The target is a bacterial HicA family toxin of a type II toxin-antitoxin system.

Target sequence: MNLPRDIDFSELIKKLKKIGYMIDRQKGSHIRLKTEINGEHHITVPAPAHDPIKIGTLNNIILDVSEHMGISKKEMIYKLFD

Starting antibody Fv, with each chain numbered sequentially: VH: EVQLVESGGGLVQPGGSLRLSCATSGYTDNFYAVHWVRQAPGKGLEWVASIYSSSGTTNYNQRFKGRFTISLDKSKRTAYLQMNSLRAEDTAVYYCASGENSYLDYWGQGTLVTVSS VL: DIQMTQSPSSLSASVGDRVTITCRASQSINTILKILLHWYQQKPGKAPKVLISYVSNLQSGVPSRFSGSGSGTDFTLTISSLQPEDFATYYCQHMYNGRITFGQGTKVEIK

Co-folded model of the target and the binder:
Amino acid sequence: MNLPRDIDFSELIKKLKKIGYMIDRQKGSHIRLKTEINGEHHITVPAPAHDPIKIGTLNNIILDVSEHMGISKKEMIYKLFD
Amino acid sequence: EVQLVESGGGLVQPGGSLRLSCATSGYTDNFYAVHWVRQAPGKGLEWVASIYSSSGTTNYNQRFKGRFTISLDKSKRTAYLQMNSLRAEDTAVYYCASGENSYLDYWGQGTLVTVSS
Amino acid sequence: DIQMTQSPSSLSASVGDRVTITCRASQSINTILKILLHWYQQKPGKAPKVLISYVSNLQSGVPSRFSGSGSGTDFTLTISSLQPEDFATYYCQHMYNGRITFGQGTKVEIK
């Protein structure tokens, strides 16, 4: 299962909300999301002006989410994008 | 296919230090974590610390904070547990374990640490 | 942190008996994702091995007499027909905010 190419901010946020993240605040060129699922965790996503999200940035976000949520990166990609 | 080999256990005096090693092999990427779990004689499992290979994120059992430090040498695929200010109650078998998620798929055979005068 | 309390601490049973071990979390561990509750078997002198992941997912090579269930705070490992090779100590385990907690263990002895 490969990461999507050319995913936009709004699409990624929609996926992350389904697994329990919510927008916490915006600061500068990025937006902070927060979850209370499995403990408090914060992640940072580039603001929509930087769409589409670079693949390396997307990879790092998904890795950070998967480490917190306690499932493998491969399973997280499947859950979010399949 | 994934294998973990611990080393560095032994007899040490109270107040002393010891570094345990956990050599990993068989992973084709760095999307795994290495954990240290100890077991005192006749007692249950106690998690000590974890390190994620890719992110370098570490987590510690607060009972050991300040005395034990986990680290990872990515080039050697070897994790370490530095144990300082050792006490008799630190006597245990120390396992390294690993997995790509929240449970521990692979375990070494353990290395015994004995803290005694 | 979330405490995991197992019951009983030990038990004796005969070959063929149904054995039930419980694990109670100090607060609900339900999520809209997978519940991070896992079961391990440890035989004397050996490292633990995972039997069941995510409450009920039987690991490869584990006999079908083992099963897991539960939600919220209460989780159960069941051995439907105890076999001589099931002499072991069983642990539940949870991960919360990257921290791992084991239950205190349940020692299963055969009469």
């Amino acid at each position: 299962m490969n990461l999507p190419r050319d995913i936009d901010f709004s699409e990624l946020i929609k996926k992350l909300k389904k697994i329990g993240y919510m927008i916490d605040r915006q600061k500068g060129s990025h937006i902070r999301l927060k979850t209370e699922i499995n403990g408090e965790h914060h992640i940072t996503v580039p603001a929509p002006a930087h769409d589409p999200i670079k693949i390396g940035t997307l990879n790092n976000i998904i890795l950070d989410v998967s480490e917190h949520m306690g499932i493998s990166k491969k399973e997280m990609i499947y859950k979010l994008f399949d | 296919e994934v294998q973990l080999v611990e080393s560095g256990g032994g007899l040490v005096q109270p107040g002393g230090s010891l570094r345990l090693s956990c050599a990993t092999s068989g992973y084709t990427d760095n999307f795994y974590a290495v954990h240290w779990v100890r077991q005192a004689p006749g007692k249950g499992l106690e998690w000590v610390a974890s390190i994620y290979s890719s992110s370098g994120t570490t987590n510690y059992n607060q009972r050991f904070k300040g005395r034990f430090t986990i680290s990872l040498d990515k080039s050697k695929r070897t994790a370490y547990l530095q144990m300082n200010s050792l006490r008799a109650e630190d006597t245990a078998v120390y396992y390294c374990a690993s997995g790509e998620n929240s449970y521990l798929d692979y375990w070494g055979q353990g290395t015994l640490v004995t803290v005694s005068s | 942190d979330i405490q995991m309390t197992q019951s009983p601490s030990s038990l004796s049973a005969s070959v063929g008996d149904r054995v039930t071990i419980t694990c109670r979390a100090s607060q609900s561990i339900n999520t809209i994702l997978k519940i991070l509750l896992h079961w391990y078997q440890q035989k004397p002198g050996k490292a633990p091995k995972v039997l069941i992941s995510y409450v009920s997912n039987l690991q490869s090579g584990v006999p079908s007499r083992f099963s897991g269930s539960g939600s919220g705070t209460d989780f159960t490992l069941t051995i439907s027909s105890l076999q001589p090779e099931d002499f072991a100590t069983y642990y539940c385990q949870h991960m919360y905010n990257g921290r791992i907690t084991f239950g205190q263990g349940t020692k299963v002895e055969i009469k």

All structures described here are predicted, and all changes in binding are computed from them rather than measured.

The first variant has phenylalanine in place of light-chain Ile32, and its engagement with the target likely fades sharply. In CDR-L1, isoleucine rests against target Ile19, while the phenyl ring reaches both Ile19 and Ile37. The added hydrophobic contact does not explain the loss, and the starting design remains the running best.

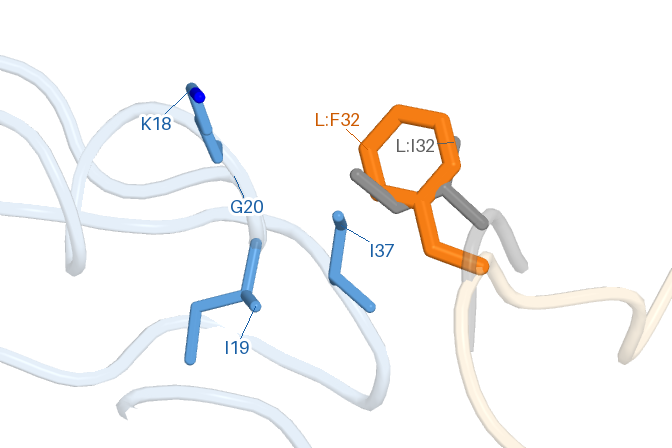
Phenylalanine (orange) in place of light-chain Ile32 (gray), with target Lys18, Ile19, Gly20 and Ile37 in blue. These views use one predicted model apiece and draw its polar contacts as dashes; the text counts only contacts that most of the models share.

Serine in place of light-chain Tyr96 is expected to lower affinity for the target greatly. The CDR-L3 tyrosine lies against the target loop at Asn38 and Gly39, a surface that serine is probably too small to cover. The variant cannot be placed on the target with confidence, so its own contacts are unknown, and tyrosine stays.

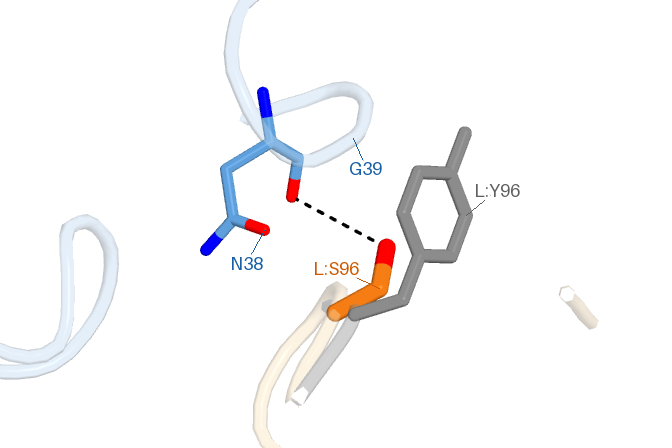
Serine in place of light-chain Tyr96, with target Asn38 and Gly39.

The next variant combines serine in place of heavy-chain Asn101, aspartate in place of light-chain Ile32 and threonine in place of light-chain Tyr54. Benchmarked against the running best, it ranks far lower for predicted binding. Serine preserves the CDR-H3 contact with target Ile71, but aspartate gives up the packing against target Ile19. In CDR-L2, threonine loses the tyrosine's hydrogen bond to the target Gly70 backbone and its contact with Ile71. Either light-chain mutation could contribute, and none of the three is kept.

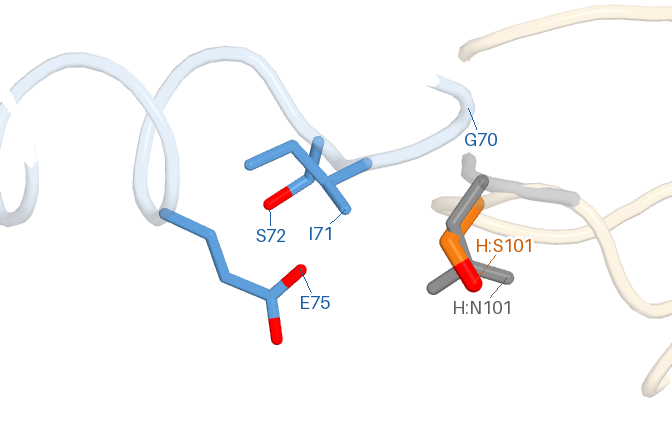
Serine in place of heavy-chain Asn101, with target Gly70, Ile71, Ser72 and Glu75.

For aspartate in place of heavy-chain Phe31, arginine in place of heavy-chain Thr57 and valine in place of light-chain Leu33, the predicted binding verdict is favorable. In CDR-H1, phenylalanine lies against target Leu63 and Lys73, whereas aspartate leaves the leucine and forms a salt bridge with the lysine. In CDR-H2, threonine only grazes target Glu67, whereas arginine pairs with both Asp64 and Glu67 on the same helix. Valine preserves the leucine's contacts with target Ile19, Met69 and Lys79. Better charge complementarity is a plausible reason for the gain, although no mutation is isolated. This variant becomes the running best.

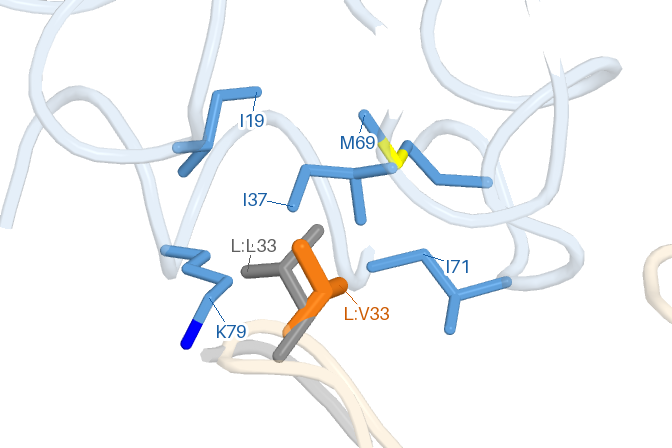
Valine in place of light-chain Leu33, with target Ile19, Ile37, Met69, Ile71 and Lys79.

With histidine in place of heavy-chain Tyr52, phenylalanine in place of light-chain Ile32 and glutamate in place of light-chain Tyr96, binding is expected to decrease steeply relative to the running best. The original residues lie against target Glu67, Ile19 and the Asn38–Gly39 loop, respectively. No reliable model of the new complex emerges. Phenylalanine at position 32 and removal of Tyr96 are each unfavorable in the starting design and may be so here.

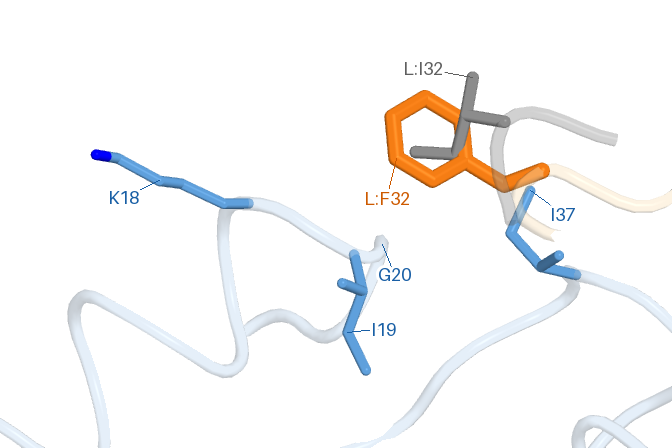
Phenylalanine in place of light-chain Ile32, with target Lys18, Ile19, Gly20 and Ile37.

Another variant carries leucine in place of heavy-chain Tyr52, threonine in place of heavy-chain Asn101 and serine in place of light-chain Val33. Its engagement with the target likely weakens greatly. The mutations alter residues that meet target Glu67, Ile71 and the patch formed by Ile19, Met69 and Lys79. A small polar serine may suit that largely hydrophobic patch poorly, but the modelled arrangement is too uncertain to show which contacts survive. The running best is unchanged.

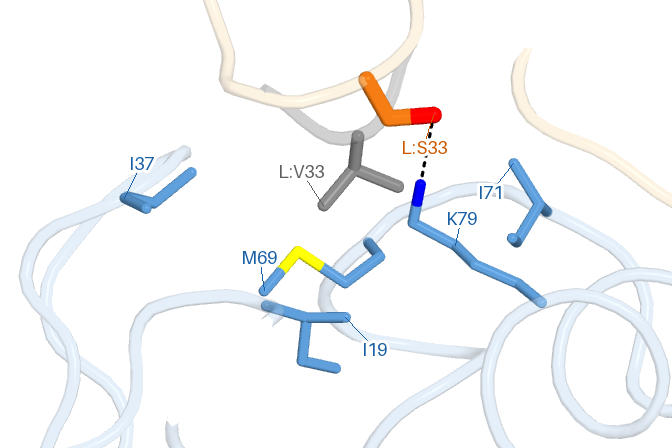
Serine in place of light-chain Val33, with target Ile19, Ile37, Met69, Ile71 and Lys79.

Isoleucine in place of heavy-chain Ser102 is expected to lower affinity by a wide margin. This CDR-H3 serine sits against target Gly70 and hydrogen-bonds to its backbone through both main chain and side chain. Isoleucine still touches the glycine but loses those bonds. Contacts gained between heavy-chain Ser54 and target Leu63, and between heavy-chain Asn101 and the target Ser72 backbone, do not compensate. A bulky, branched side chain may disturb the close approach of the two loops, and serine stays.

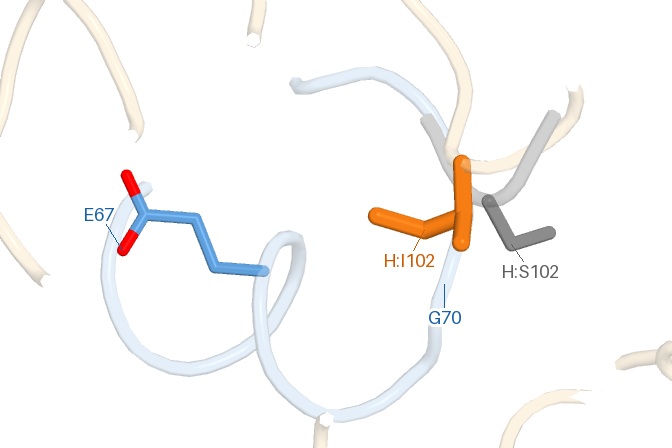
Isoleucine in place of heavy-chain Ser102, with target Glu67 and Gly70.

A variant with phenylalanine in place of heavy-chain Asp31, arginine in place of light-chain Tyr54 and tyrosine in place of light-chain Asn97 ranks far below the running best for predicted binding. It removes the carboxylate that pairs with target Lys73 and the phenol that engages target Gly70 and Ile71. It also changes the residue whose backbone bonds to that of target Asn38. Its placement on the target is uncertain, so the loss cannot be traced to any one site.

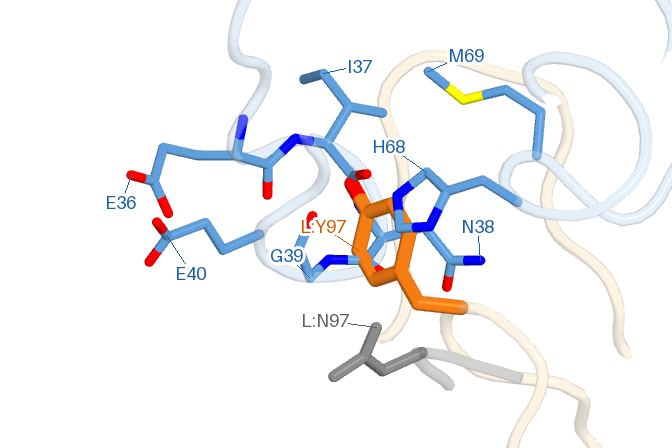
Tyrosine in place of light-chain Asn97, with the variant overlaid on the earlier design's pose, beside target Glu36 to Glu40, His68 and Met69.

For arginine in place of light-chain Gly98, the computed verdict on binding is favorable. Glycine at this CDR-L3 position makes no lasting contact. Arginine forms salt bridges with target Asp64 and Glu67, hydrogen-bonds to the Asp64 backbone and lies along Glu67 and His68. Its long, positively charged side chain appears well suited to this acidic helix face, which both antibody chains now engage. The gain belongs to this mutation alone, and it is carried into the running best.

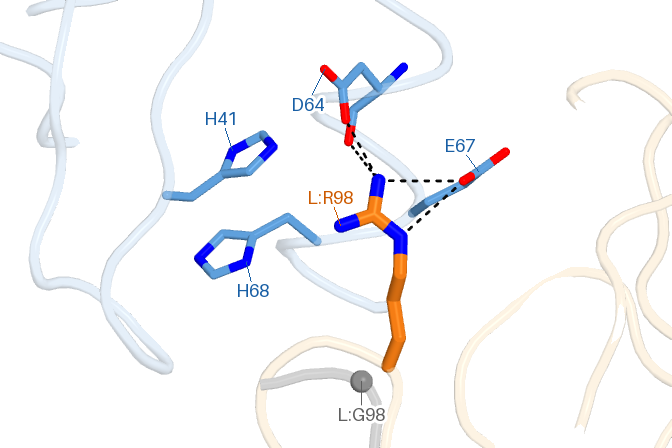
Arginine in place of light-chain Gly98, with target His41, Asp64, Glu67 and His68.

With asparagine in place of light-chain Lys34, binding is expected to stay about level with the running best. The CDR-L1 lysine leans on target Ile71 and forms a salt bridge with target Glu75, while asparagine merely brushes Ile71. This ion pair therefore seems to contribute little net binding. Lysine is retained.

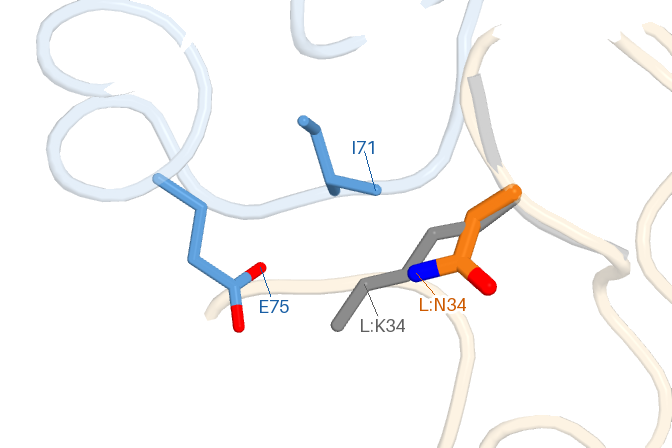
Asparagine in place of light-chain Lys34, with target Ile71 and Glu75.

The next variant has arginine in place of heavy-chain Tyr52, asparagine in place of heavy-chain Arg57 and glycine in place of light-chain Leu36. Its engagement with the target likely fades severely. Arginine at 52 touches target Glu67 as tyrosine does, but forms no salt bridge, and asparagine at 57 loses the pairing with target Asp64 and Glu67. Glycine gives up the contact with target Gly70, and the hydrogen bond from heavy-chain Ser55 to target Glu67 also disappears. Positive charge may need precise placement near this helix, although the missing leucine could matter too. The mutations are dropped.

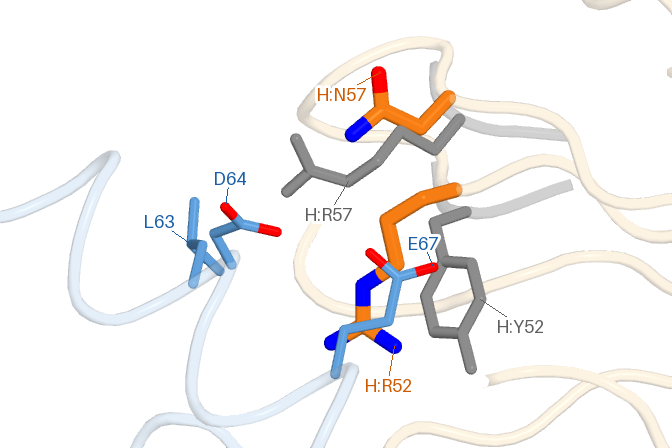
Asparagine in place of heavy-chain Arg57 and arginine in place of heavy-chain Tyr52, with target Leu63, Asp64 and Glu67.

Glycine in place of light-chain Thr31 is expected to leave affinity essentially intact. The threonine's contact with target Ile37 vanishes, as does that of light-chain Val33 with target Lys79, while light-chain Arg98 gains a hydrogen bond to target His41. The lost contacts may be minor or may be offset by the new bond. The running best keeps threonine.

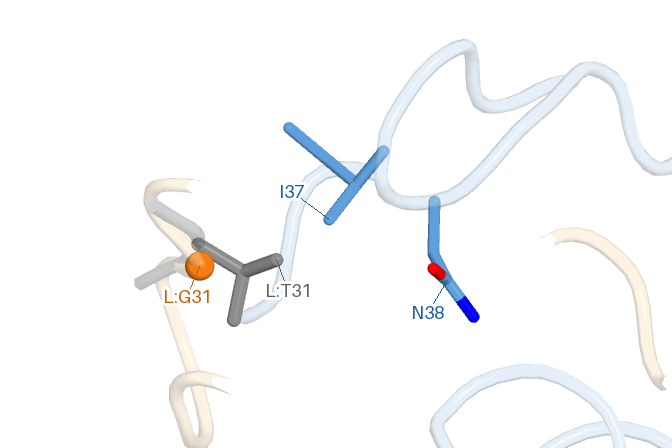
Glycine in place of light-chain Thr31, with target Ile37 and Asn38.

Alanine in place of heavy-chain Asp29, leucine in place of light-chain Tyr96 and valine in place of light-chain Asn97 together rank below the running best for predicted binding. The aspartate only skims target Lys74, so alanine removes little. Leucine still meets target Asn38 but no longer covers Gly39. Valine loses the asparagine's hydrogen bonds to the target Asn38 backbone and to His68, and some CDR-H2 contacts with the target helix also lapse. A looser fit of CDR-L3 is a plausible cause, and the variant is set aside.

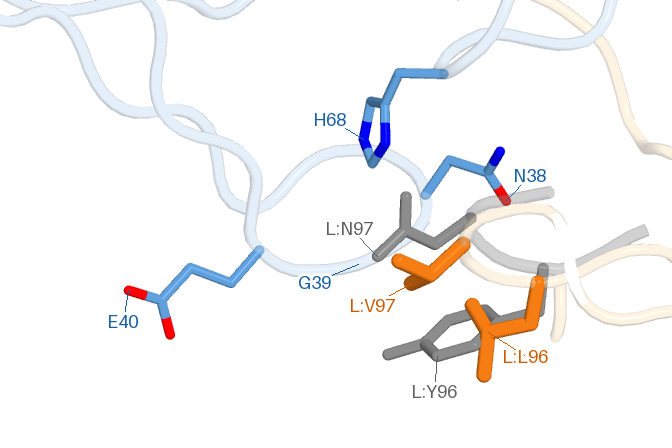
Valine in place of light-chain Asn97 and leucine in place of light-chain Tyr96, with target Asn38, Gly39, Glu40 and His68.

For glycine in place of heavy-chain Ser102, the predicted binding verdict is neutral. Glycine has only a glancing contact with target Gly70 and lacks the serine's hydrogen bonds. Since isoleucine loses the same bonds and fares much worse, side-chain bulk probably matters more here than hydrogen bonding. Serine remains in the running best.

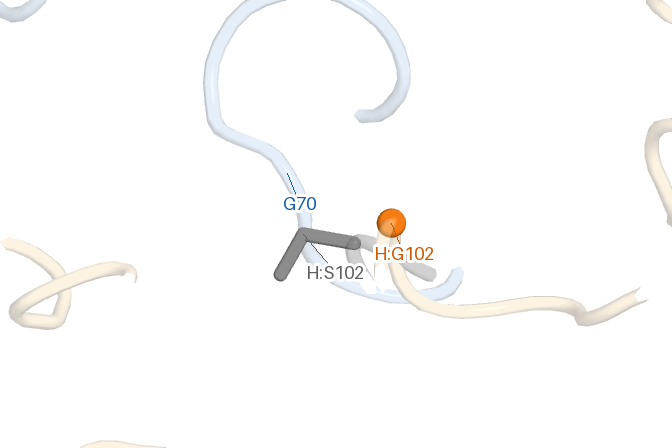
Glycine in place of heavy-chain Ser102, with target Gly70.

With arginine in place of light-chain Lys34, binding is expected to remain close to that of the running best. Arginine reproduces the contact with target Ile71 and the salt bridge with target Glu75, but also brings its charge near the like-charged target Lys79. Together with the asparagine variant, this suggests a tolerant position. Lysine is again retained.

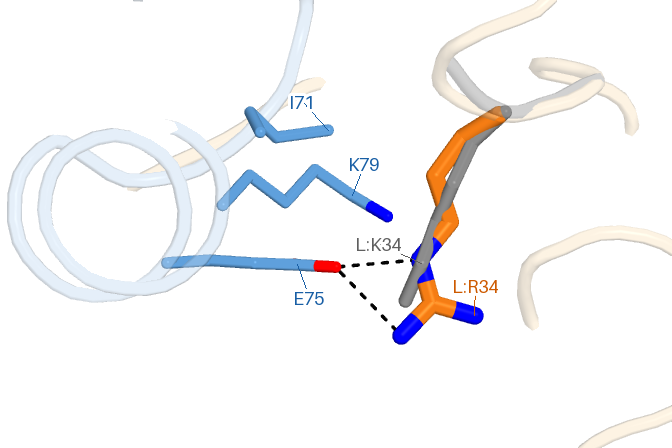
Arginine in place of light-chain Lys34, with target Ile71, Glu75 and Lys79.

With tyrosine in place of light-chain Ile32, engagement with the target likely remains steady. Tyrosine keeps the contact with target Ile19 and extends to Gly20 and Ile37, while light-chain Val33 loses touch with target Lys79. An aromatic ring can thus be accommodated. The contacts do not explain the contrast with phenylalanine, which lacks the hydroxyl and is assessed only in earlier designs. Isoleucine stays.

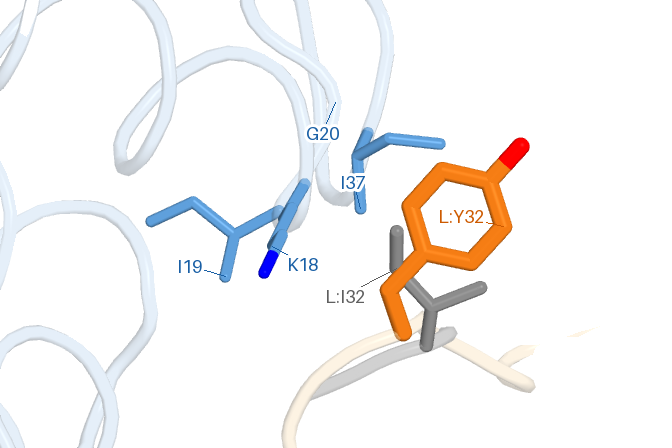
Tyrosine in place of light-chain Ile32, with target Lys18, Ile19, Gly20 and Ile37.

Glutamine in place of heavy-chain Ser102, with phenylalanine in place of both light-chain Tyr54 and light-chain Asn97, is expected to lower affinity. Glutamine still touches target Gly70 and Phe54 still meets target Ile71, but neither hydrogen-bonds to the Gly70 backbone. Phe97 keeps the backbone bond with target Asn38 and trades the interactions with His68 for packing against Gly39 and Glu40. Added bulk at 102 or the lost polar contacts of the light chain could be responsible. None of the mutations is kept.

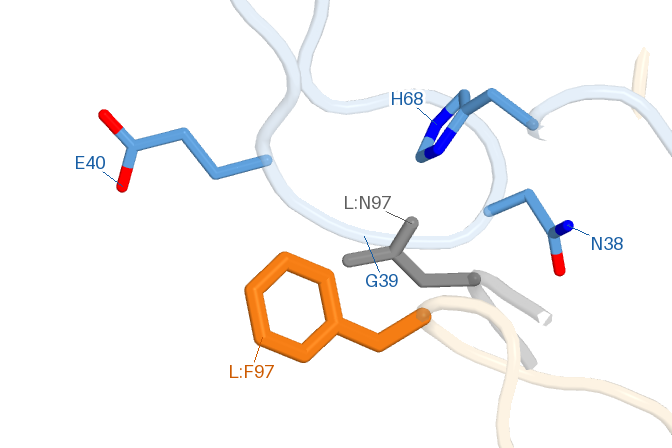
Phenylalanine in place of light-chain Asn97, with target Asn38, Gly39, Glu40 and His68.

The best design overall differs from the start by heavy-chain Asp31 and Arg57 and light-chain Val33 and Arg98. It is predicted to bind far better than the starting design, and its interface is modelled with confidence.

Final sequence: VH: EVQLVESGGGLVQPGGSLRLSCATSGYTDNDYAVHWVRQAPGKGLEWVASIYSSSGRTNYNQRFKGRFTISLDKSKRTAYLQMNSLRAEDTAVYYCASGENSYLDYWGQGTLVTVSS VL: DIQMTQSPSSLSASVGDRVTITCRASQSINTIVKILLHWYQQKPGKAPKVLISYVSNLQSGVPSRFSGSGSGTDFTLTISSLQPEDFATYYCQHMYNRRITFGQGTKVEIK

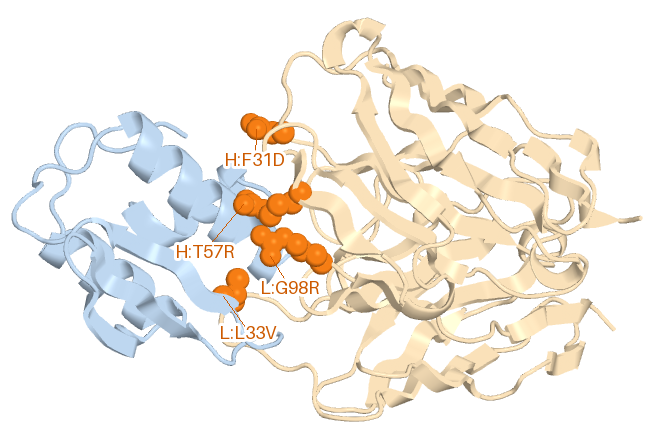
The whole final complex, with the target in pale blue, the binder in pale orange and the side chains that differ from the start as orange spheres.

The predictions favor a binder that complements the charges on the target's helices. Arginines at light-chain 98 and heavy-chain 57 pair with target Asp64 and Glu67, and aspartate at heavy-chain 31 pairs with target Lys73. The evidence is most direct for Arg98, because the other two arrive together with light-chain Val33, which keeps an aliphatic side chain against target Ile19 and Met69.

Along the target's loops, the predictions favor serine or glycine at heavy-chain 102 beside target Gly70, and tyrosine at light-chain 96 over target Asn38 and Gly39. They also support keeping light-chain Tyr54 and Asn97 for their hydrogen bonds and heavy-chain Tyr52 for its packing, though only through combined mutations. Light-chain 31 and 34 tolerate the replacements tried, and light-chain 32 accepts isoleucine or tyrosine. The predictions disfavor bulk at heavy-chain 102, serine at light-chain 96, phenylalanine at light-chain 32, and the combinations that remove the heavy-chain salt bridges or put a polar residue at light-chain 33.